The target is a SnoaL-like domain-containing protein from Pseudomonadota.

Target sequence: MSTDTNAEKKLSKAETASPTSPLGVLQSILSNPTDLEFVKQFTTDDFIYVSLNYEHPELKRIMPWAGTNEGTEGLVQTFIDVGRYWTTDNFEIQDSFENKNGAAIFGTFTYTSSVLGKTVTSPFSVLARGENGKLSYVQFMEDTFATVRSFRDGGEYFIKANPDGSEIAV

Starting binder sequence: SSDSSEENLKEIEQLRAALLGYIRFNAIMLGFELKKSKDPEERARLIEEFRREMGEQIDAFVERAKELL

Nothing here was measured: every structure and outcome is a computed prediction.

Q: Binder Gly21, in helix 1, grazes target Ser28, Ser31 and Phe38. Could G21N boost predicted binding?

A: No, binding is predicted to fall, and the model cannot place this candidate reliably. There may be little room here for a side chain. The starting design remains the parent, the best so far, on which the next candidate is built.

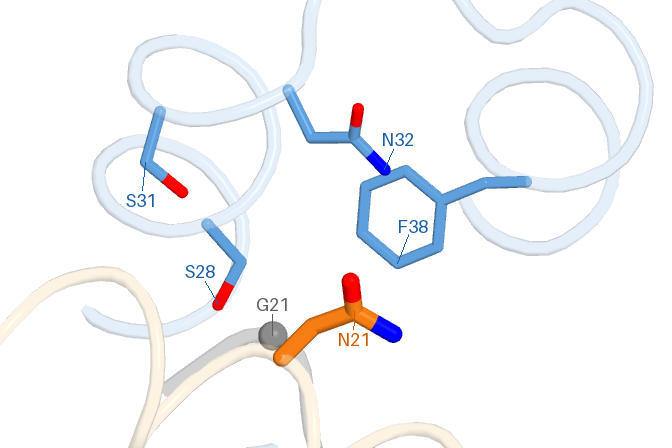
G21N, with the old residue in gray, the new in orange, and target Ser28, Ser31, Asn32 and Phe38 in blue. Only one of the repeated predictions is pictured each time, with dashes for its possible hydrogen bonds; a bond that most other predictions lack is treated as absent in the text.

Q: Binder Ala17 brushes target Phe38, Gln41 and Phe42, while binder Tyr22 rests on target Ala17 and Pro19. In which direction do A17L and Y22F push predicted binding?

A: Upward, and both are kept. Leu17 meets target Gln41. Phe22 retains target Pro19 and a backbone hydrogen bond to Ser28, though binder Ala18 loses its own bond to that serine. Better nonpolar packing may be responsible, but neither change is tested alone.

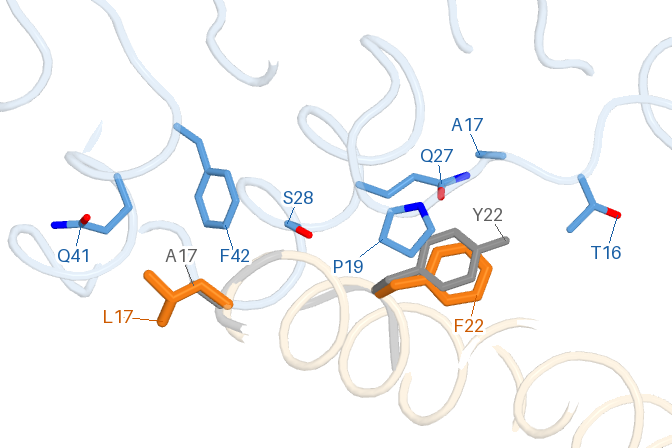
Y22F and A17L near target Pro19, Ser28, Gln41 and Phe42.

Q: Binder Leu17 contacts target Gln41, Phe22 target Pro19, and Phe25 target Gln27, Leu30, Ser31 and Ile93; binder Lys35 skims target Asp89. What is the impact of L17V, F22W, F25I and K35R?

A: Predicted binding strength drops sharply, with no dependable binding position. Losing the broadly packed Phe25 ring is one plausible cause among several.

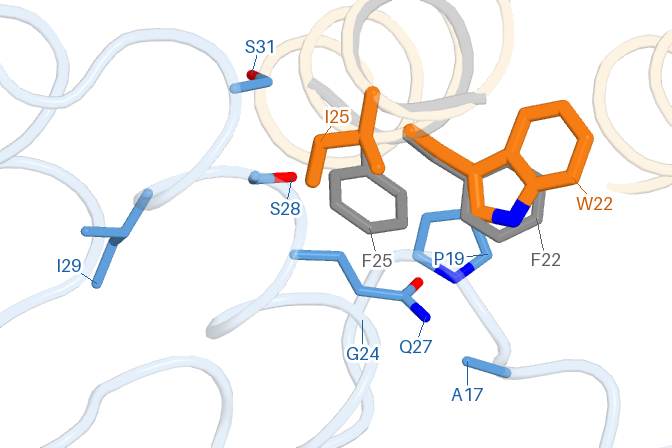
F25I and F22W, overlaid on the parent's pose, near target Pro19, Gln27 and Ser31.

Q: Binder Asn26, in helix 1, has no consistent target contact. How should N26H rank against the parent?

A: Above it in predicted binding, so it becomes the parent. His26 hydrogen-bonds to target Gln27, and binder Phe22 gains target Ser18 and Gly24. Histidine probably reaches a polar partner that the shorter asparagine misses.

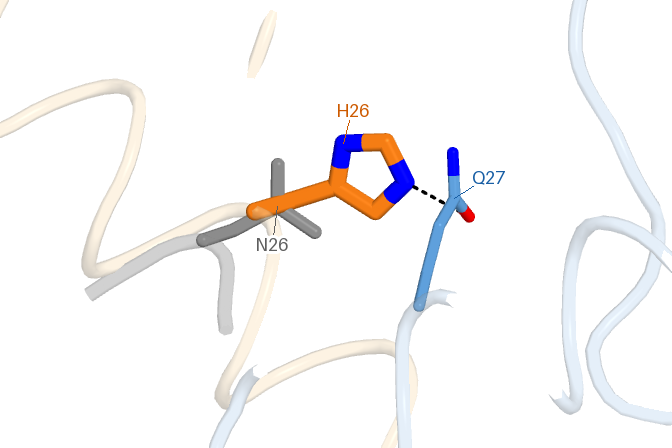
N26H beside target Gln27.

Q: Binder Glu33 grazes target Glu92. In binder helix 2, Ile47 has no regular target partner and Gln57 lies against target Pro19. Could E33Q, I47V and Q57H boost binding?

A: Yes, a boost is predicted, and all three carry forward. His57 covers target Ser18 as well as Pro19, while binder Gln33 and Val47 make no lasting target contact. The ring may add useful packing, though its contribution is not isolated.

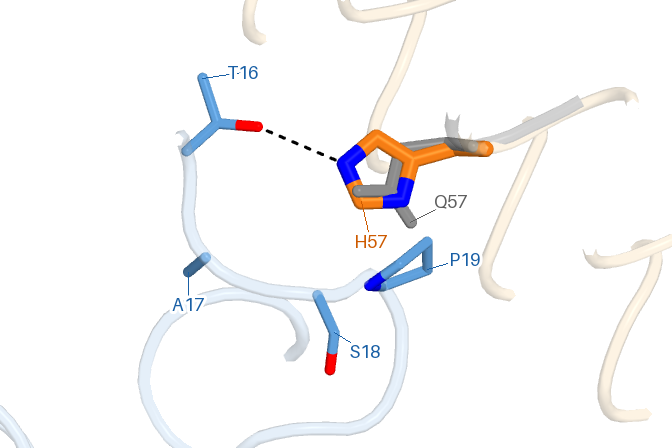
Q57H near target Ser18 and Pro19.

Q: Binder Ala18 touches target Pro19 and again bonds to Ser28. Binder Ile28 meets target Ser31, and binder Phe32 lies across target Thr88, Asn90 and Phe91. Which way do A18F, I28L and F32S push predicted binding?

A: Steeply downward. Phe18 adds target Ser18, Gly24, Val25 and Phe42, but binder Leu28 and Ser32 hardly reach the target, and binder Met29 loses target Phe91. Lost packing along that target strand may outweigh the gains.

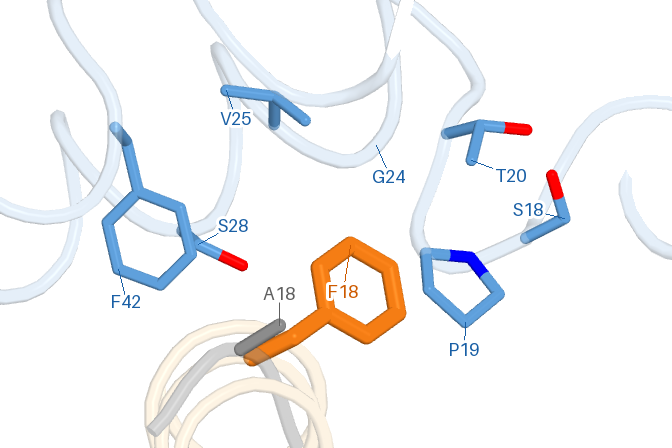
A18F among target Pro19, Gly24, Val25 and Phe42.

Q: Binder Met29 sits against target Phe91 and Ile93. What impact does M29L have?

A: Predicted binding strength is about the same, and the parent stays. Leu29 keeps both partners, and binder Phe25 gains target Phe91. This nonpolar patch seems to accept either side chain.

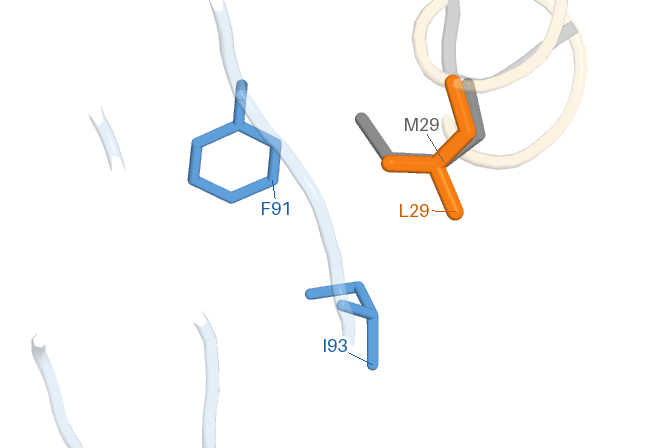
M29L beside target Phe91 and Ile93.

Q: Binder Phe22 nestles against target Ala17, Ser18, Pro19 and Gly24, while binder Glu53 skims target Ala14 and Thr16. How should F22W with E53D rank?

A: Far below the parent in predicted binding. Trp22 contacts target Thr16 and Pro19 and bonds to the target's Ala17 backbone; Asp53 just reaches target Thr16. Binder Gly21 and His26 lose hydrogen bonds to target Ser31 and Gln27, suggesting that the larger ring may displace helix 1.

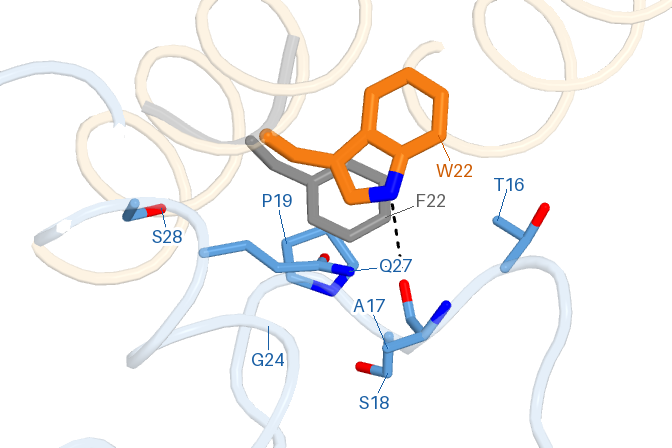
F22W near target Thr16, Ala17, Pro19 and Gly24.

Q: Binder Leu19 and Lys35 lightly touch target Pro19 and Asp89, respectively, and binder Phe25 fits among target Gln27, Leu30, Ser31 and Ile93. Could L19Q, F25I and K35N boost binding?

A: No, a large reduction is predicted, and no convincing complex forms. F25I recurs in a steep loss, hinting that isoleucine cannot replace the flat ring, but again other changes accompany it.

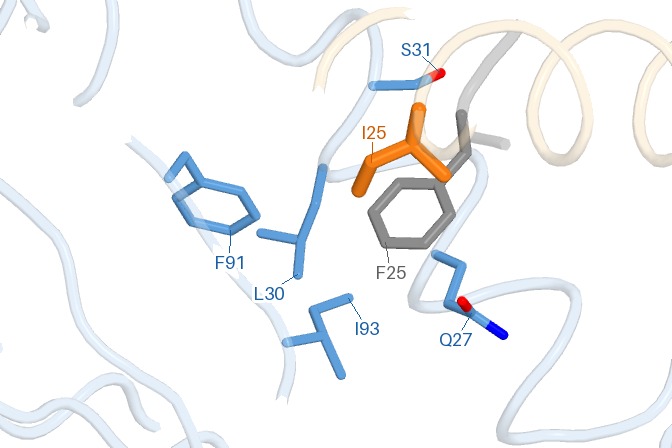
F25I near target Gln27, Leu30, Ser31 and Ile93.

Q: Binder Phe22 covers the target loop around Pro19. Binder Arg24 lies along target Ser31 and Asn32, bonding to the serine's backbone. In which direction do F22N and R24M push predicted binding?

A: Far downward, leaving the binder's placement uncertain. Asparagine lacks the ring's packing surface, and methionine's side chain cannot donate a hydrogen bond; either loss could matter.

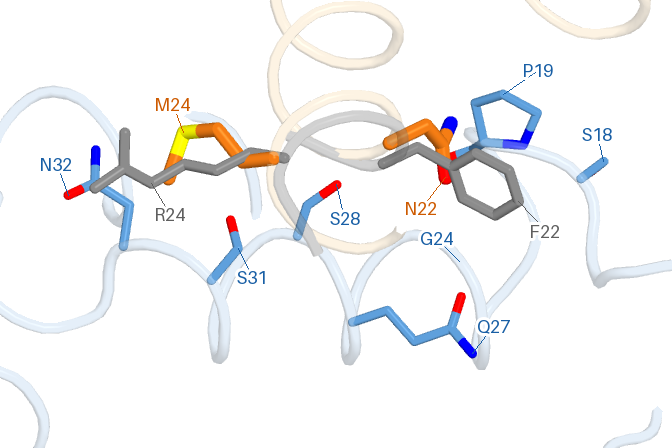
F22N and R24M, overlaid on the parent's pose, near target Pro19, Ser31 and Asn32.

Q: Binder His57 contacts target Ser18 and Pro19, whereas binder Asp3, Ser4 and Glu63 have no stable target partners. What is the impact of D3S, S4E, H57P and E63A?

A: Predicted binding strength is essentially unaffected, and none is kept. Pro57 retains only target Pro19, so the Ser18 contact seems dispensable.

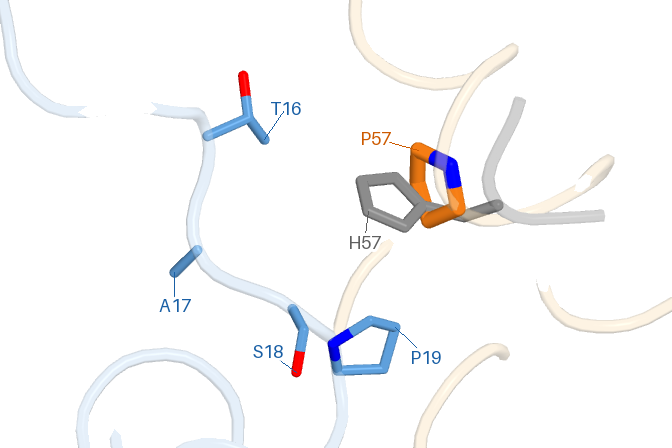
H57P near target Ser18 and Pro19.

Q: Binder Ala18 has a backbone hydrogen bond to target Ser28, binder Gly21 and Arg24 bond to target Ser31, and binder Lys36 forms a salt bridge with target Glu92. How should A18K, G21M, R24Q and K36Y together rank?

A: Far below the parent in predicted binding, with no trustworthy arrangement of the chains. Crowding at position 21 would agree with G21N, though removing the salt bridge's positive charge may also hurt.

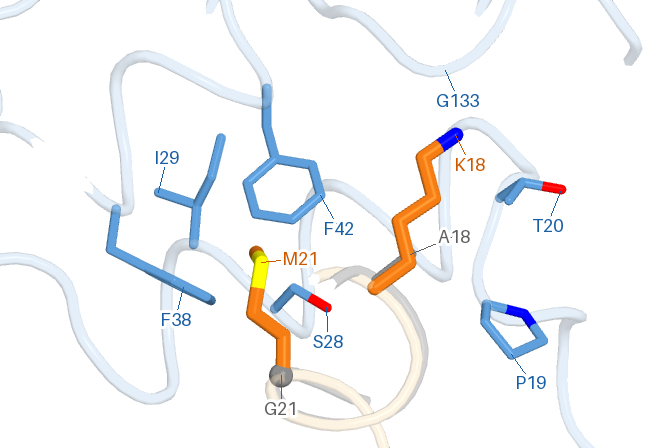
G21M and A18K, overlaid on the parent's pose, near target Pro19, Ser28, Phe38 and Phe42.

Q: Binder Leu17 leans on target Gln41. Could L17I boost binding?

A: No, predicted binding stays roughly level, and leucine remains. Ile17 reaches target Phe38 and Phe42 as well as Gln41, so extra contacts need not bring an improvement.

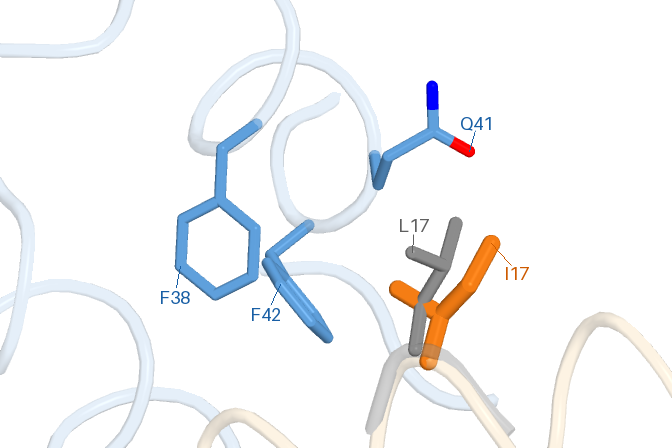
L17I beside target Phe38, Gln41 and Phe42.

Q: Binder Arg24 and Ile28 engage target Ser31, binder Phe32 spans target Thr88, Asn90 and Phe91, and binder Glu53 grazes target Ala14 and Thr16. Which way do R24E, I28T, F32M and E53S push predicted binding?

A: Sharply downward. Glu24 bonds to target Asn32 instead, Met32 keeps only target Phe91, and binder Thr28 and Ser53 disengage. Binder Gly21, Phe25 and Met29 also lose contacts, suggesting a general loosening of helix 1 from the target.

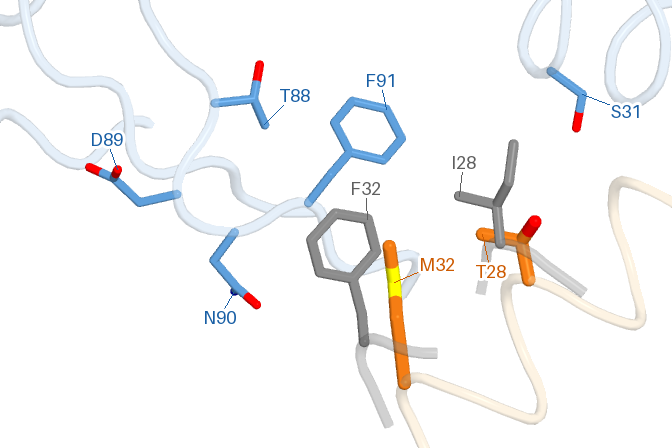
F32M and I28T near target Ser31, Thr88, Asn90 and Phe91.

Q: Binder Arg24 bonds to the target's Ser31 backbone, and binder Phe25 sits among target Gln27, Leu30, Ser31 and Ile93. What impact do R24F and F25W have?

A: Predicted binding strength decreases greatly. Both rings keep the earlier packing partners, and Trp25 adds target Phe91, but hydrogen bonds from binder positions 21, 24 and 26 disappear. Extra aromatic surface apparently cannot replace them.

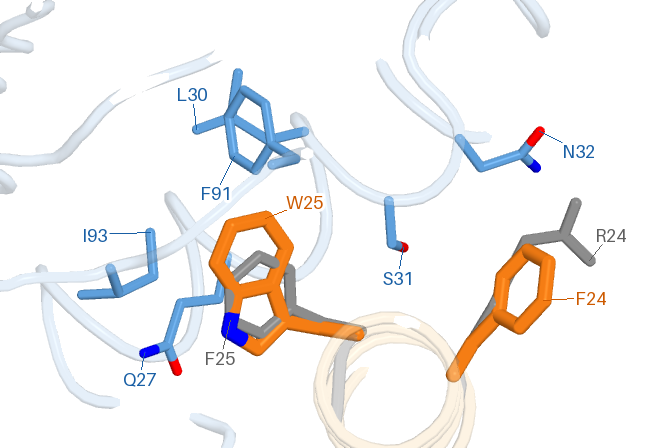
F25W and R24F near target Gln27, Ser31, Asn32 and Phe91.

Q: Binder Asp3, Glu13, Glu56 and Glu63 all lack persistent target contacts. How should a candidate with D3E, E13R, E56K and E63A rank?

A: Above the parent in predicted binding, and all four are kept. None of the new residues engages the target, although binder Lys35 gains a hydrogen bond to the target's Asp89 backbone. Direct contacts at the changed positions do not explain the gain; a less negative overall charge might contribute.

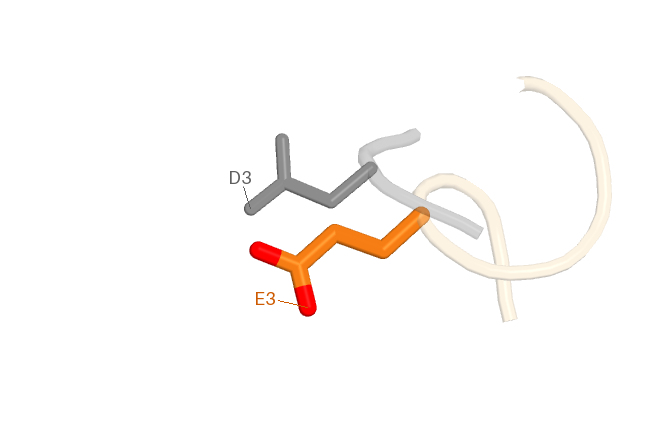
D3E, with no target residue close enough to draw.

Q: Binder Gly21 makes a backbone hydrogen bond to target Ser31, which binder Phe25 contacts along with target Gln27, Leu30 and Ile93. Could G21I and F25Q boost binding?

A: No, predicted binding is much weaker, and the model finds no reliable fit. Isoleucine probably crowds a close approach, while polar glutamine may suit target Leu30 and Ile93 poorly.

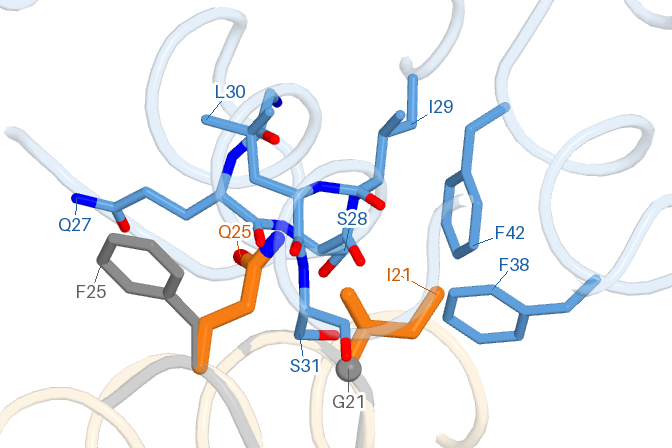
F25Q and G21I, overlaid on the parent's pose, near target Ser28, Leu30, Ser31 and Phe38.

Q: Binder Lys35 bonds to the target's Asp89 backbone, and binder His57 rests on target Pro19. In which direction do K35Y and H57F push predicted binding?

A: Strongly downward. Phe57 keeps target Pro19, but binder Tyr35 finds no steady partner and binder Phe25 loses target Ser31. The missing lysine bond may contribute, though the two changes cannot be separated.

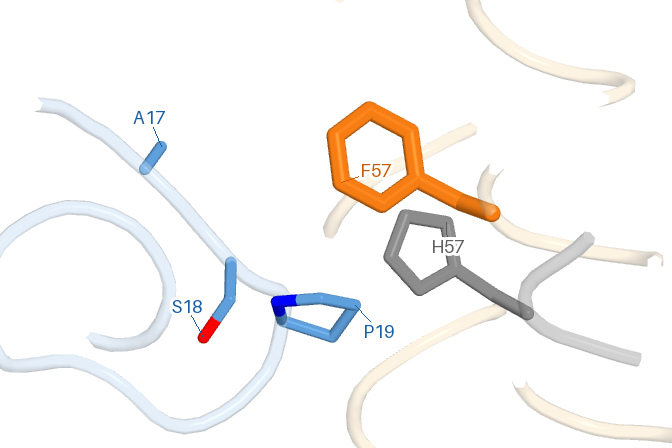
H57F near target Ala17, Ser18 and Pro19.

The best design overall carries D3E, E13R, A17L, Y22F, N26H, E33Q, I47V, E56K, Q57H and E63A. Its interface is confidently modelled, and it ranks far above the start in predicted binding.

Final binder sequence: SSESSEENLKEIRQLRLALLGFIRFHAIMLGFQLKKSKDPEERARLVEEFRREMGKHIDAFVARAKELL

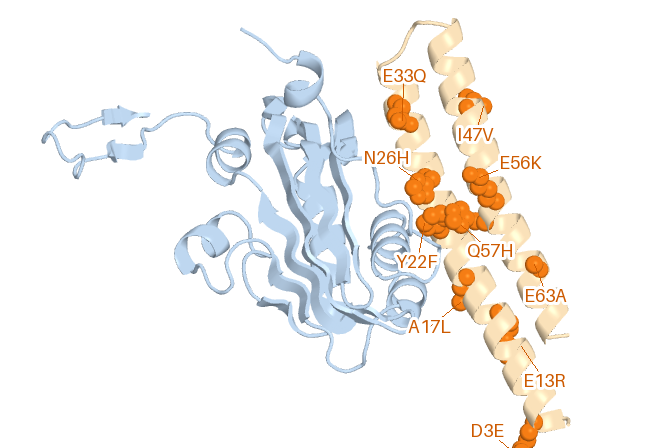
The final complex, with the target pale blue, the binder pale orange and side chains that differ from the start as orange spheres.

The predictions favor an interface carried by binder helix 1. At its center, they favor glycine at 21, close to target Ser28 and Ser31, and phenylalanines at 22, 25 and 32. These rings cover, respectively, the target's Pro19 loop, its Leu30 and Ile93 patch, and its strand from Thr88 to Phe91. Binder Ala18 and Ile28 add packing, as do leucine or isoleucine at 17 and methionine or leucine at 29. In helix 2, histidine or proline at 57 can meet target Pro19.

Among polar contacts, the predictions favor binder His26 for target Gln27, the only gain traced to a single change. They also favor binder Arg24 and Lys35 as donors to the target backbone at Ser31 and Asp89, and binder Lys36 opposite target Glu92.

They argue against adding a side chain at binder position 21, replacing the three phenylalanines, even with tryptophan at 22 or 25, and removing the basic residues at 24, 35 and 36. Only the warning at 21 is supported by a single change; the others are inferred from combinations.